Client: The target is molybdopterin converting factor subunit 1, from Archaea.

Target sequence: MRVQVKLFASYREVVGVRQLAWTLRDGETLGALVDAVVDAYPRLRGHRDTMFLAVNRAYAQPDVVLRDGDEVALLPPVSGGFE

Starting binder: GDLYMELMVLRNKDGSFDVIVFLEKDGKEQTVQFKGKTVDEVLKVLEKYLDKNFDEEDKKVVQEAFEEFKEMLEELEQ

Predicted starting complex, target first:
Amino acid sequence: MRVQVKLFASYREVVGVRQLAWTLRDGETLGALVDAVVDAYPRLRGHRDTMFLAVNRAYAQPDVVLRDGDEVALLPPVSGGFE
Amino acid sequence: GDLYMELMVLRNKDGSFDVIVFLEKDGKEQTVQFKGKTVDEVLKVLEKYLDKNFDEEDKKVVQEAFEEFKEMLEELEQ
């Protein structure tokens, strides 16, 4: 299956692109995808523990099973909102 | 300095929305989040935030990001 991985802010700078097309075996999880992306782009490894994950514009846990055509977002940690 | 701005909307399980503003200026990165219960509330709160926190120097970047965000919301409503 094939998914799109969106990258924001410093993640985008580290990887050098806004979006990656990623090929996985059918039935792979979001966590497996993140592991594969971090292995391919080791400069993301320091961010692994703090990044937030979204699938199709909804927050998602690493155990979510991905489907062909899913949009995955790797999101930096959020600072507080404005007051 | 050149402003980088990207906006993202995420739907929560309770049907509310998180809006995330990714900012970068002069190599400094900032991420700001706020919530809205409805599409209209999200647009209103975001527009107020953008009007309050950015001036004419950044207006073009802010306006372009806001237009992309509105397209993103329209896609979610389909």

Consultant: All structures and effects on binding discussed here are computed predictions, not measurements.

Client: The first round puts glutamine in place of the binder's Leu10, which rests against the target's Arg57 and Tyr59. What happens?

Consultant: It is a poorer predicted binder, with no reliable placement on the target. That patch probably needs a nonpolar partner. The starting design remains our reference, the best so far, on which each replacement is made.

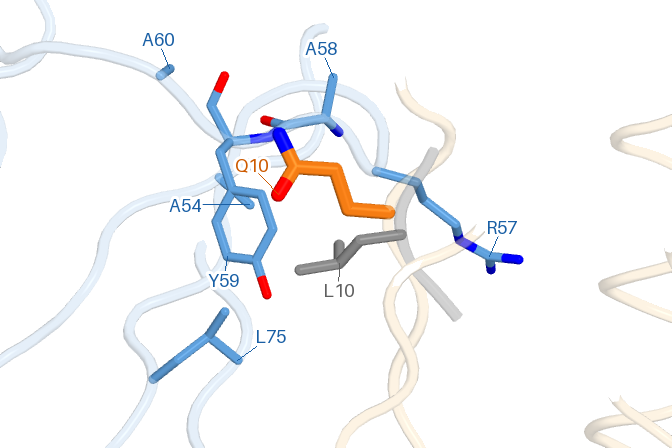
Glutamine (orange) in place of Leu10 (gray), overlaid on the earlier pose, near the target's Arg57 and Tyr59 (blue). Only one of the repeated predictions is pictured each time, with dashes for its possible hydrogen bonds; the text goes by what most predictions agree on, which may be fewer bonds.

Client: What about tyrosine in place of Met8, which lies against the target's Phe8 and Arg57?

Consultant: That comes out ahead in the prediction and becomes the reference. Tyrosine keeps those contacts, reaches the target's Ala73 and Leu75, and hydrogen-bonds to Arg57 and Glu71. Its ring likely covers more nonpolar surface while its hydroxyl suits the charged rim.

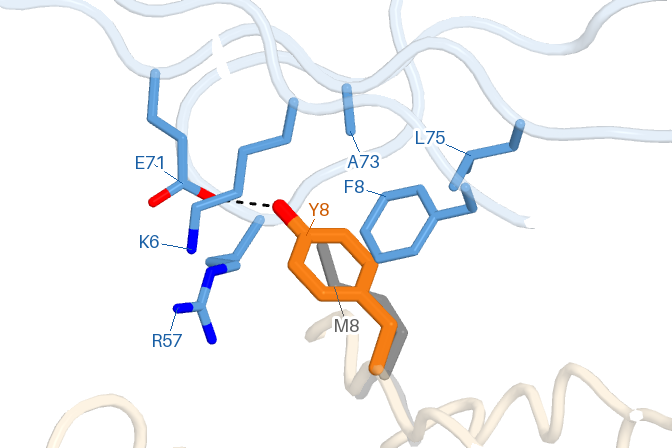
Tyrosine in place of Met8, with the target's Phe8, Arg57, Glu71, Ala73 and Leu75.

Client: And tryptophan in place of Glu29, which touches the target's Ala9 and Ser10 and hydrogen-bonds to Ser10's backbone?

Consultant: Predicted binding is about the same, so the reference stays. Tryptophan touches the same residues but bonds to the target's Glu13 instead, perhaps an even trade.

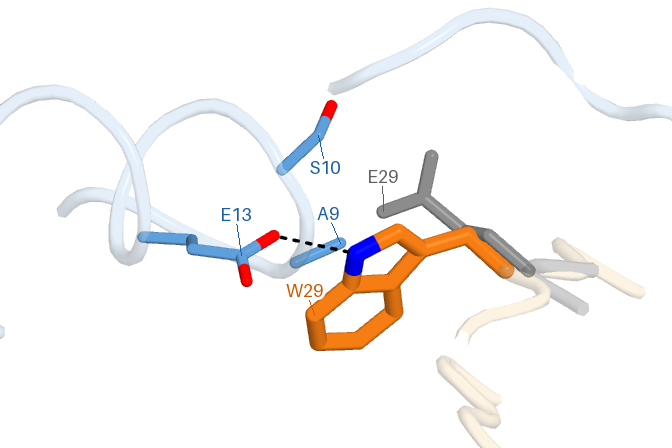
Tryptophan in place of Glu29, with the target's Ala9, Ser10 and Glu13.

Client: Valine in place of Leu23, which has no lasting contact with the target?

Consultant: The prediction hardly moves, and we keep leucine. Valine makes no steady contact either.

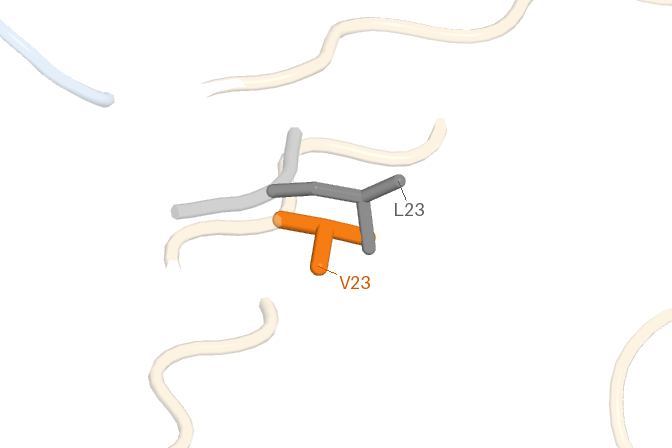
Valine in place of Leu23, with no target residue close enough to show.

Client: Glutamate in place of Asn12, which only grazes the target's Tyr59?

Consultant: It finishes level in the prediction and is set aside. Glutamate also just brushes Tyr59, probably too peripherally for its charge to matter.

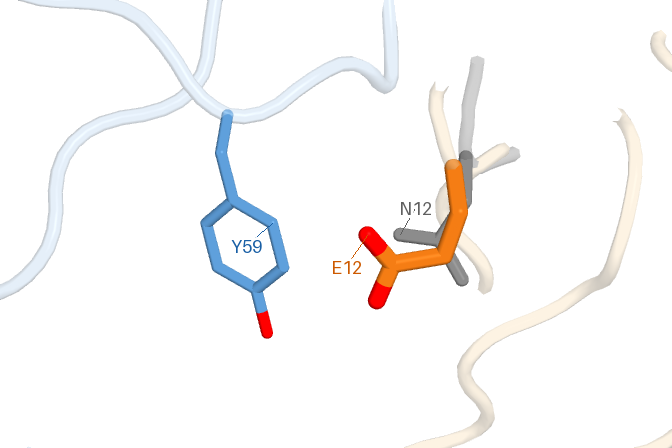
Glutamate in place of Asn12, beside the target's Tyr59.

Client: This round combines tryptophan in place of Tyr4, phenylalanine in place of Tyr8 and isoleucine in place of Glu68. On the target, Tyr4 touches Ala9 and Arg12 and bonds to Ala9's backbone, Tyr8 bonds to Arg57 and Glu71, and Glu68 forms a salt bridge with Arg18.

Consultant: The modelled interaction gets weaker, so none is kept. Both rings preserve the packing but lose the hydrogen bonds, and isoleucine loses touch with the target. Those polar links probably help, though no single replacement can be blamed.

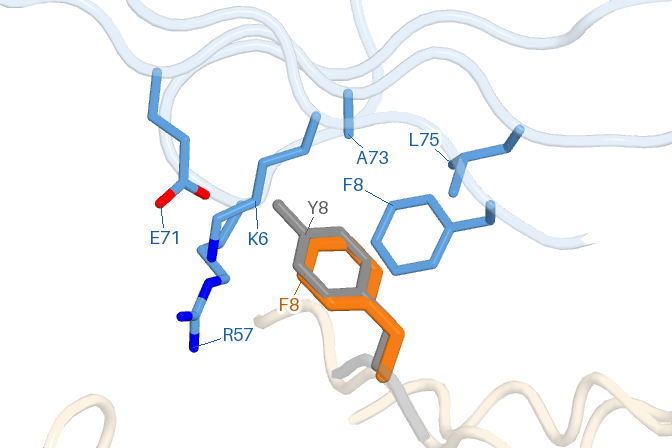
Phenylalanine in place of Tyr8, with the target's Phe8, Arg57 and Glu71.

Client: What of alanine in place of Tyr8 alone, given the ring's contacts with the target's Phe8, Arg57, Glu71, Ala73 and Leu75?

Consultant: That is predicted to diminish binding, and tyrosine stays. Alanine reaches only the target's Phe8, likely leaving the rest of the patch uncovered.

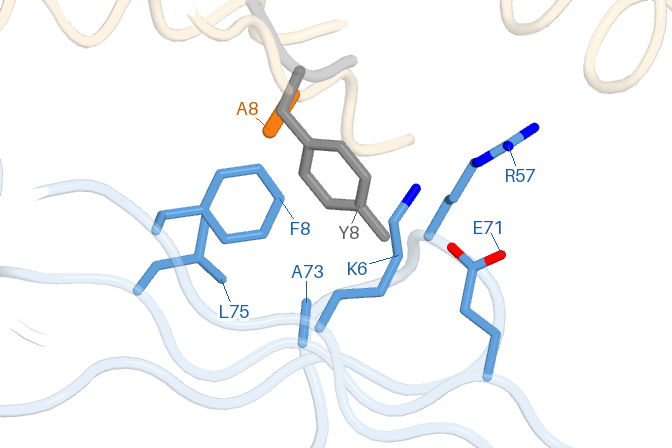
Alanine in place of Tyr8, with the target's Phe8, Arg57, Glu71, Ala73 and Leu75.

Client: Methionine in place of Glu6, which lies on the target's Phe8 and forms salt bridges with Arg12 and Arg18?

Consultant: It falls behind in the prediction and is dropped. Methionine touches the target's Phe8 and Arg18, but being neutral it cannot pair with either arginine. Negative charge seems valuable here.

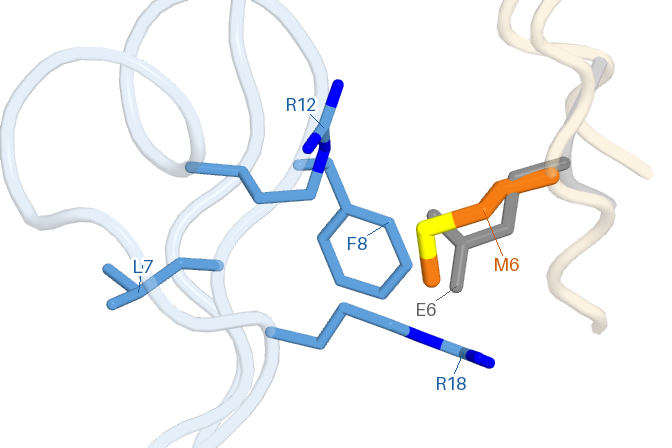
Methionine in place of Glu6, with the target's Phe8, Arg12 and Arg18.

Client: Now arginine in place of Glu6, lysine in place of Leu10 and threonine in place of Glu68. The glutamates pair with target arginines, and Leu10 contacts the target's Arg57, Ala58 and Tyr59.

Consultant: This is a far poorer predicted binder, without a dependable pose, and the reference holds. Adding positive charges near the target's arginines plausibly causes repulsion, but the individual effects cannot be separated.

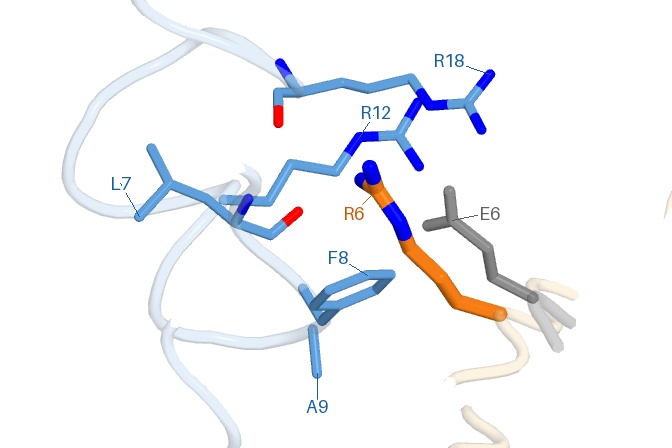
Arginine in place of Glu6, overlaid on the earlier pose, near the target's Arg12 and Arg18.

Client: Aspartate in place of Glu24, which sits near the target's similarly charged Glu13?

Consultant: Predicted binding is essentially unchanged, so glutamate remains. The shorter side chain still leaves negative charge beside Glu13.

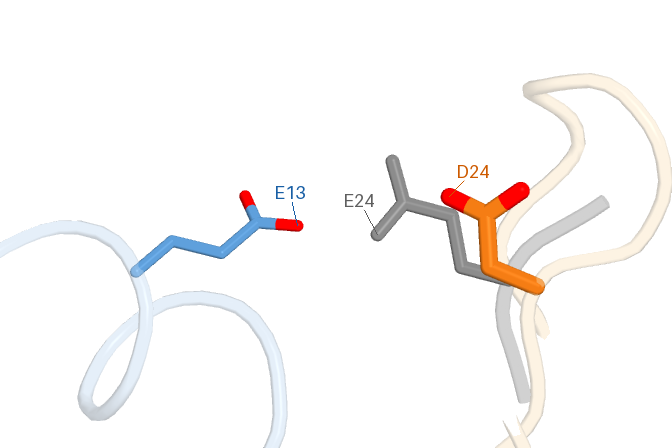
Aspartate in place of Glu24, near the target's Glu13.

Client: How about isoleucine in place of Phe22, arginine in place of Glu24 and tyrosine in place of Phe34? On the target, Phe22 covers Phe8, Ala9, Leu75 and Pro76, Glu24 neighbours Glu13, and Phe34 touches Phe82.

Consultant: The prediction is a draw, and the reference stands. Arginine forms a salt bridge with Glu13, isoleucine loses Ala9 and Leu75, and tyrosine keeps Phe82. Gains and losses may cancel.

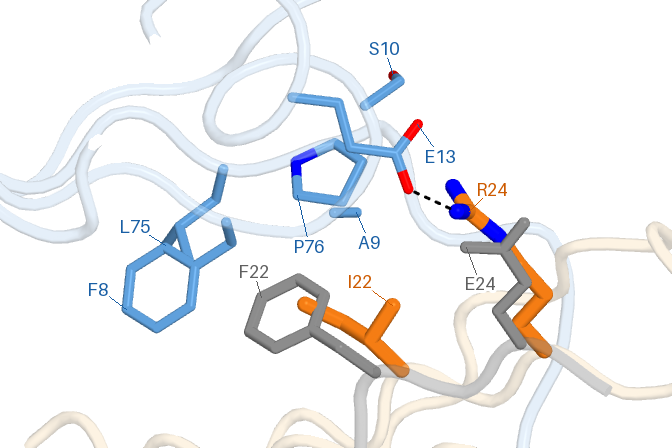
Isoleucine in place of Phe22 and arginine in place of Glu24, with the target's Phe8, Glu13, Leu75 and Pro76.

Client: Valine in place of Asp18, which leans on the target's Tyr59?

Consultant: There is little predicted difference, and we retain aspartate. Valine loses the contact, suggesting it contributes little.

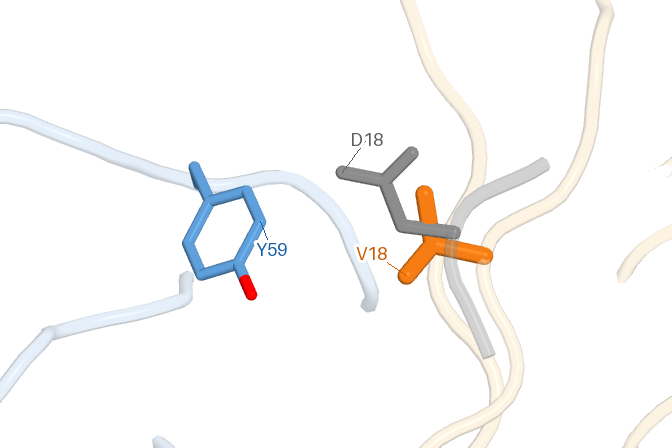
Valine in place of Asp18, near the target's Tyr59.

Client: Take isoleucine in place of Glu24, leucine in place of Glu29 and alanine in place of Gln33. On the target, Glu24 is near Glu13, Glu29 engages Ala9 and Ser10, and Gln33 touches Val78 and bonds to Tyr59.

Consultant: Together they are predicted to diminish binding, and are discarded. Isoleucine makes no steady contact and leucine keeps only Ala9. Alanine retains Val78 and gains backbone bonds to the target's Gly80 and Phe82, but loses Tyr59. The lost side-chain contacts may add up, though no single cause is clear.

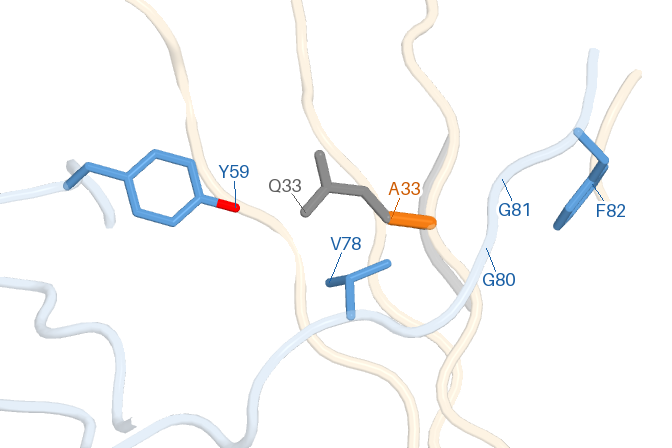
Alanine in place of Gln33, with the target's Tyr59, Val78, Gly80 and Phe82.

Client: Aspartate in place of Glu29, the partner of the target's Ala9 and Ser10?

Consultant: The modelled interaction holds about steady, as does the reference. Aspartate gives up those contacts and sits near the target's acidic Glu13, so this position appears forgiving.

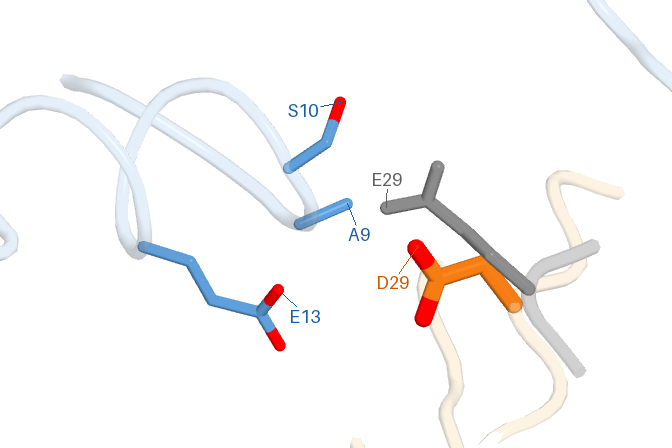
Aspartate in place of Glu29, with the target's Ala9, Ser10 and Glu13.

Client: Leucine in place of Arg11, whose backbone hydrogen-bonds to that of the target's Arg57?

Consultant: It ties in the prediction and is not adopted. The bond survives, presumably because it does not involve the side chain.

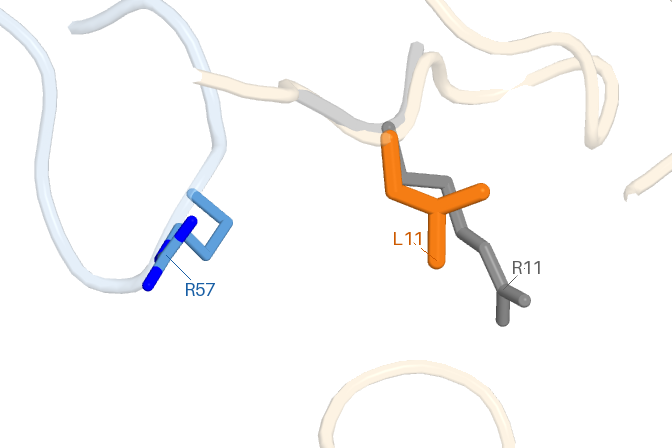
Leucine in place of Arg11, beside the target's Arg57.

Client: Valine in place of Leu10, against the target's Arg57, Ala58 and Tyr59?

Consultant: Predicted binding is comparable, and leucine stays. Valine reaches the same residues. Given the glutamine result, nonpolar character seems to matter more than exact size.

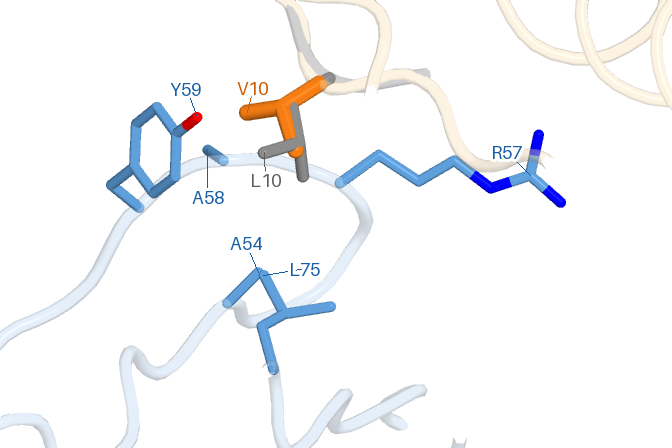
Valine in place of Leu10, with the target's Arg57, Ala58 and Tyr59.

Client: Phenylalanine in place of Ile20, which touches the target's Leu75?

Consultant: That is a better predicted binder, and our new reference. The ring meets the target's Phe52 and Tyr59, while the binder's Leu10 shifts contact from Ala58 to Ala54. The larger side chain likely fills space beside those aromatic residues.

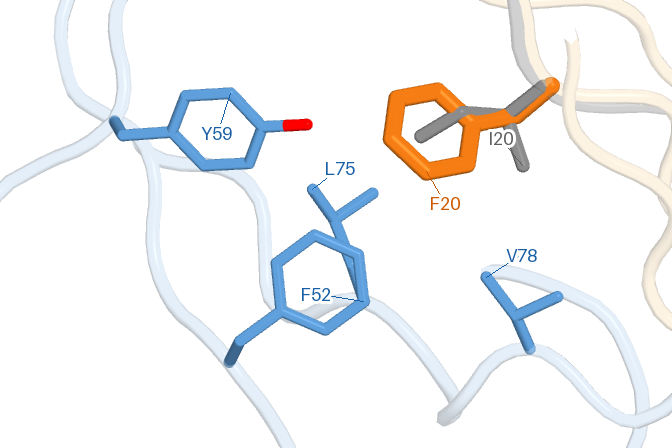
Phenylalanine in place of Ile20, with the target's Phe52, Tyr59 and Leu75.

Client: Then isoleucine in place of Arg11, leucine in place of Glu24 and leucine in place of Gln33? On the target, Arg11 bonds to Arg57 through the backbone, Glu24 neighbours Glu13, and Gln33 contacts Tyr59 and Val78.

Consultant: The set is predicted to boost binding, and all of it enters the reference. Ile11 keeps the backbone bond, Leu24 settles against Ala9 and Glu13, and Leu33 holds Val78 without the Tyr59 bond. Trading like-charge repulsion for packing may help, but the credit belongs to the combination.

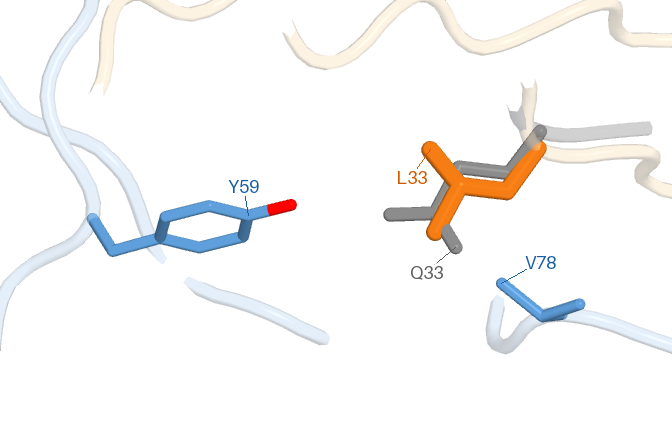
Leucine in place of Gln33, with the target's Tyr59 and Val78.

Client: Phenylalanine in place of Tyr49, which at this point has no steady target contact?

Consultant: The modelled interaction gets weaker, so tyrosine stays. The new ring and the binder's Val32 touch the target's Phe82, while the binder's Thr31 loses a hydrogen bond to Pro77's backbone. These shifts do not clearly explain the result.

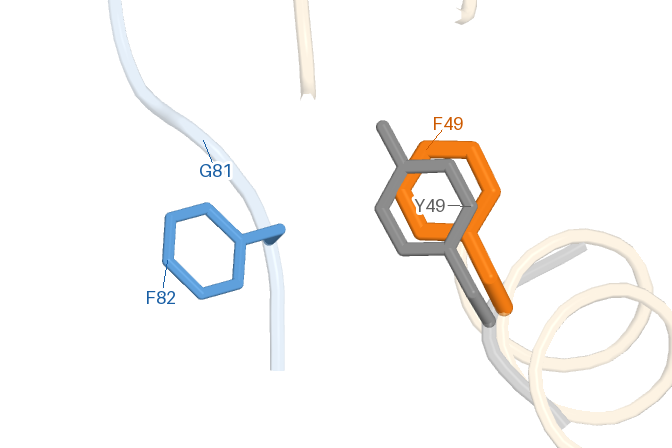
Phenylalanine in place of Tyr49, near the target's Gly81 and Phe82.

Client: Which design is best overall?

Consultant: The one carrying Tyr8, Ile11, Phe20, Leu24 and Leu33. It is a far better predicted binder than the start, with a confidently modelled interface.

Final binder: GDLYMELYVLINKDGSFDVFVFLLKDGKEQTVLFKGKTVDEVLKVLEKYLDKNFDEEDKKVVQEAFEEFKEMLEELEQ

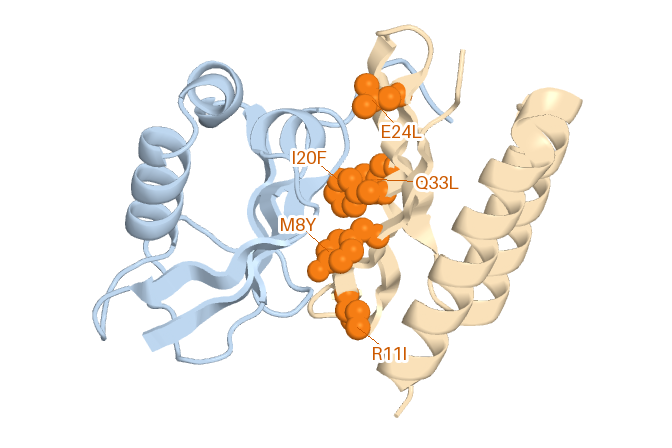
The final complex, with the target pale blue, the binder pale orange and side chains that differ from the start as orange spheres.

Client: So what does this target want from a binder?

Consultant: The predictions favor broad nonpolar packing edged by matching polar groups. That means tyrosine at binder position 8, covering the target's Phe8 and Leu75 and bonding to Glu71; an aromatic ring at 20, against Phe52 and Tyr59; leucine or valine at 10; and glutamate at 6, facing Arg12 and Arg18.

Around these, the binder's Phe22 adds packing, and the backbones of positions 11 and 31 bond to the target's Arg57 and Ser79. Leucines at 24 and 33 are favored as a set with Ile11. Positions 12, 18, 23 and 29 tolerate the single replacements tried.

The predictions argue against a small residue at 8, a polar one at 10, losing the negative charge at 6 and removing Tyr49's hydroxyl. Positive charges facing the target's arginines also look unfavorable, though that rests on a combined change.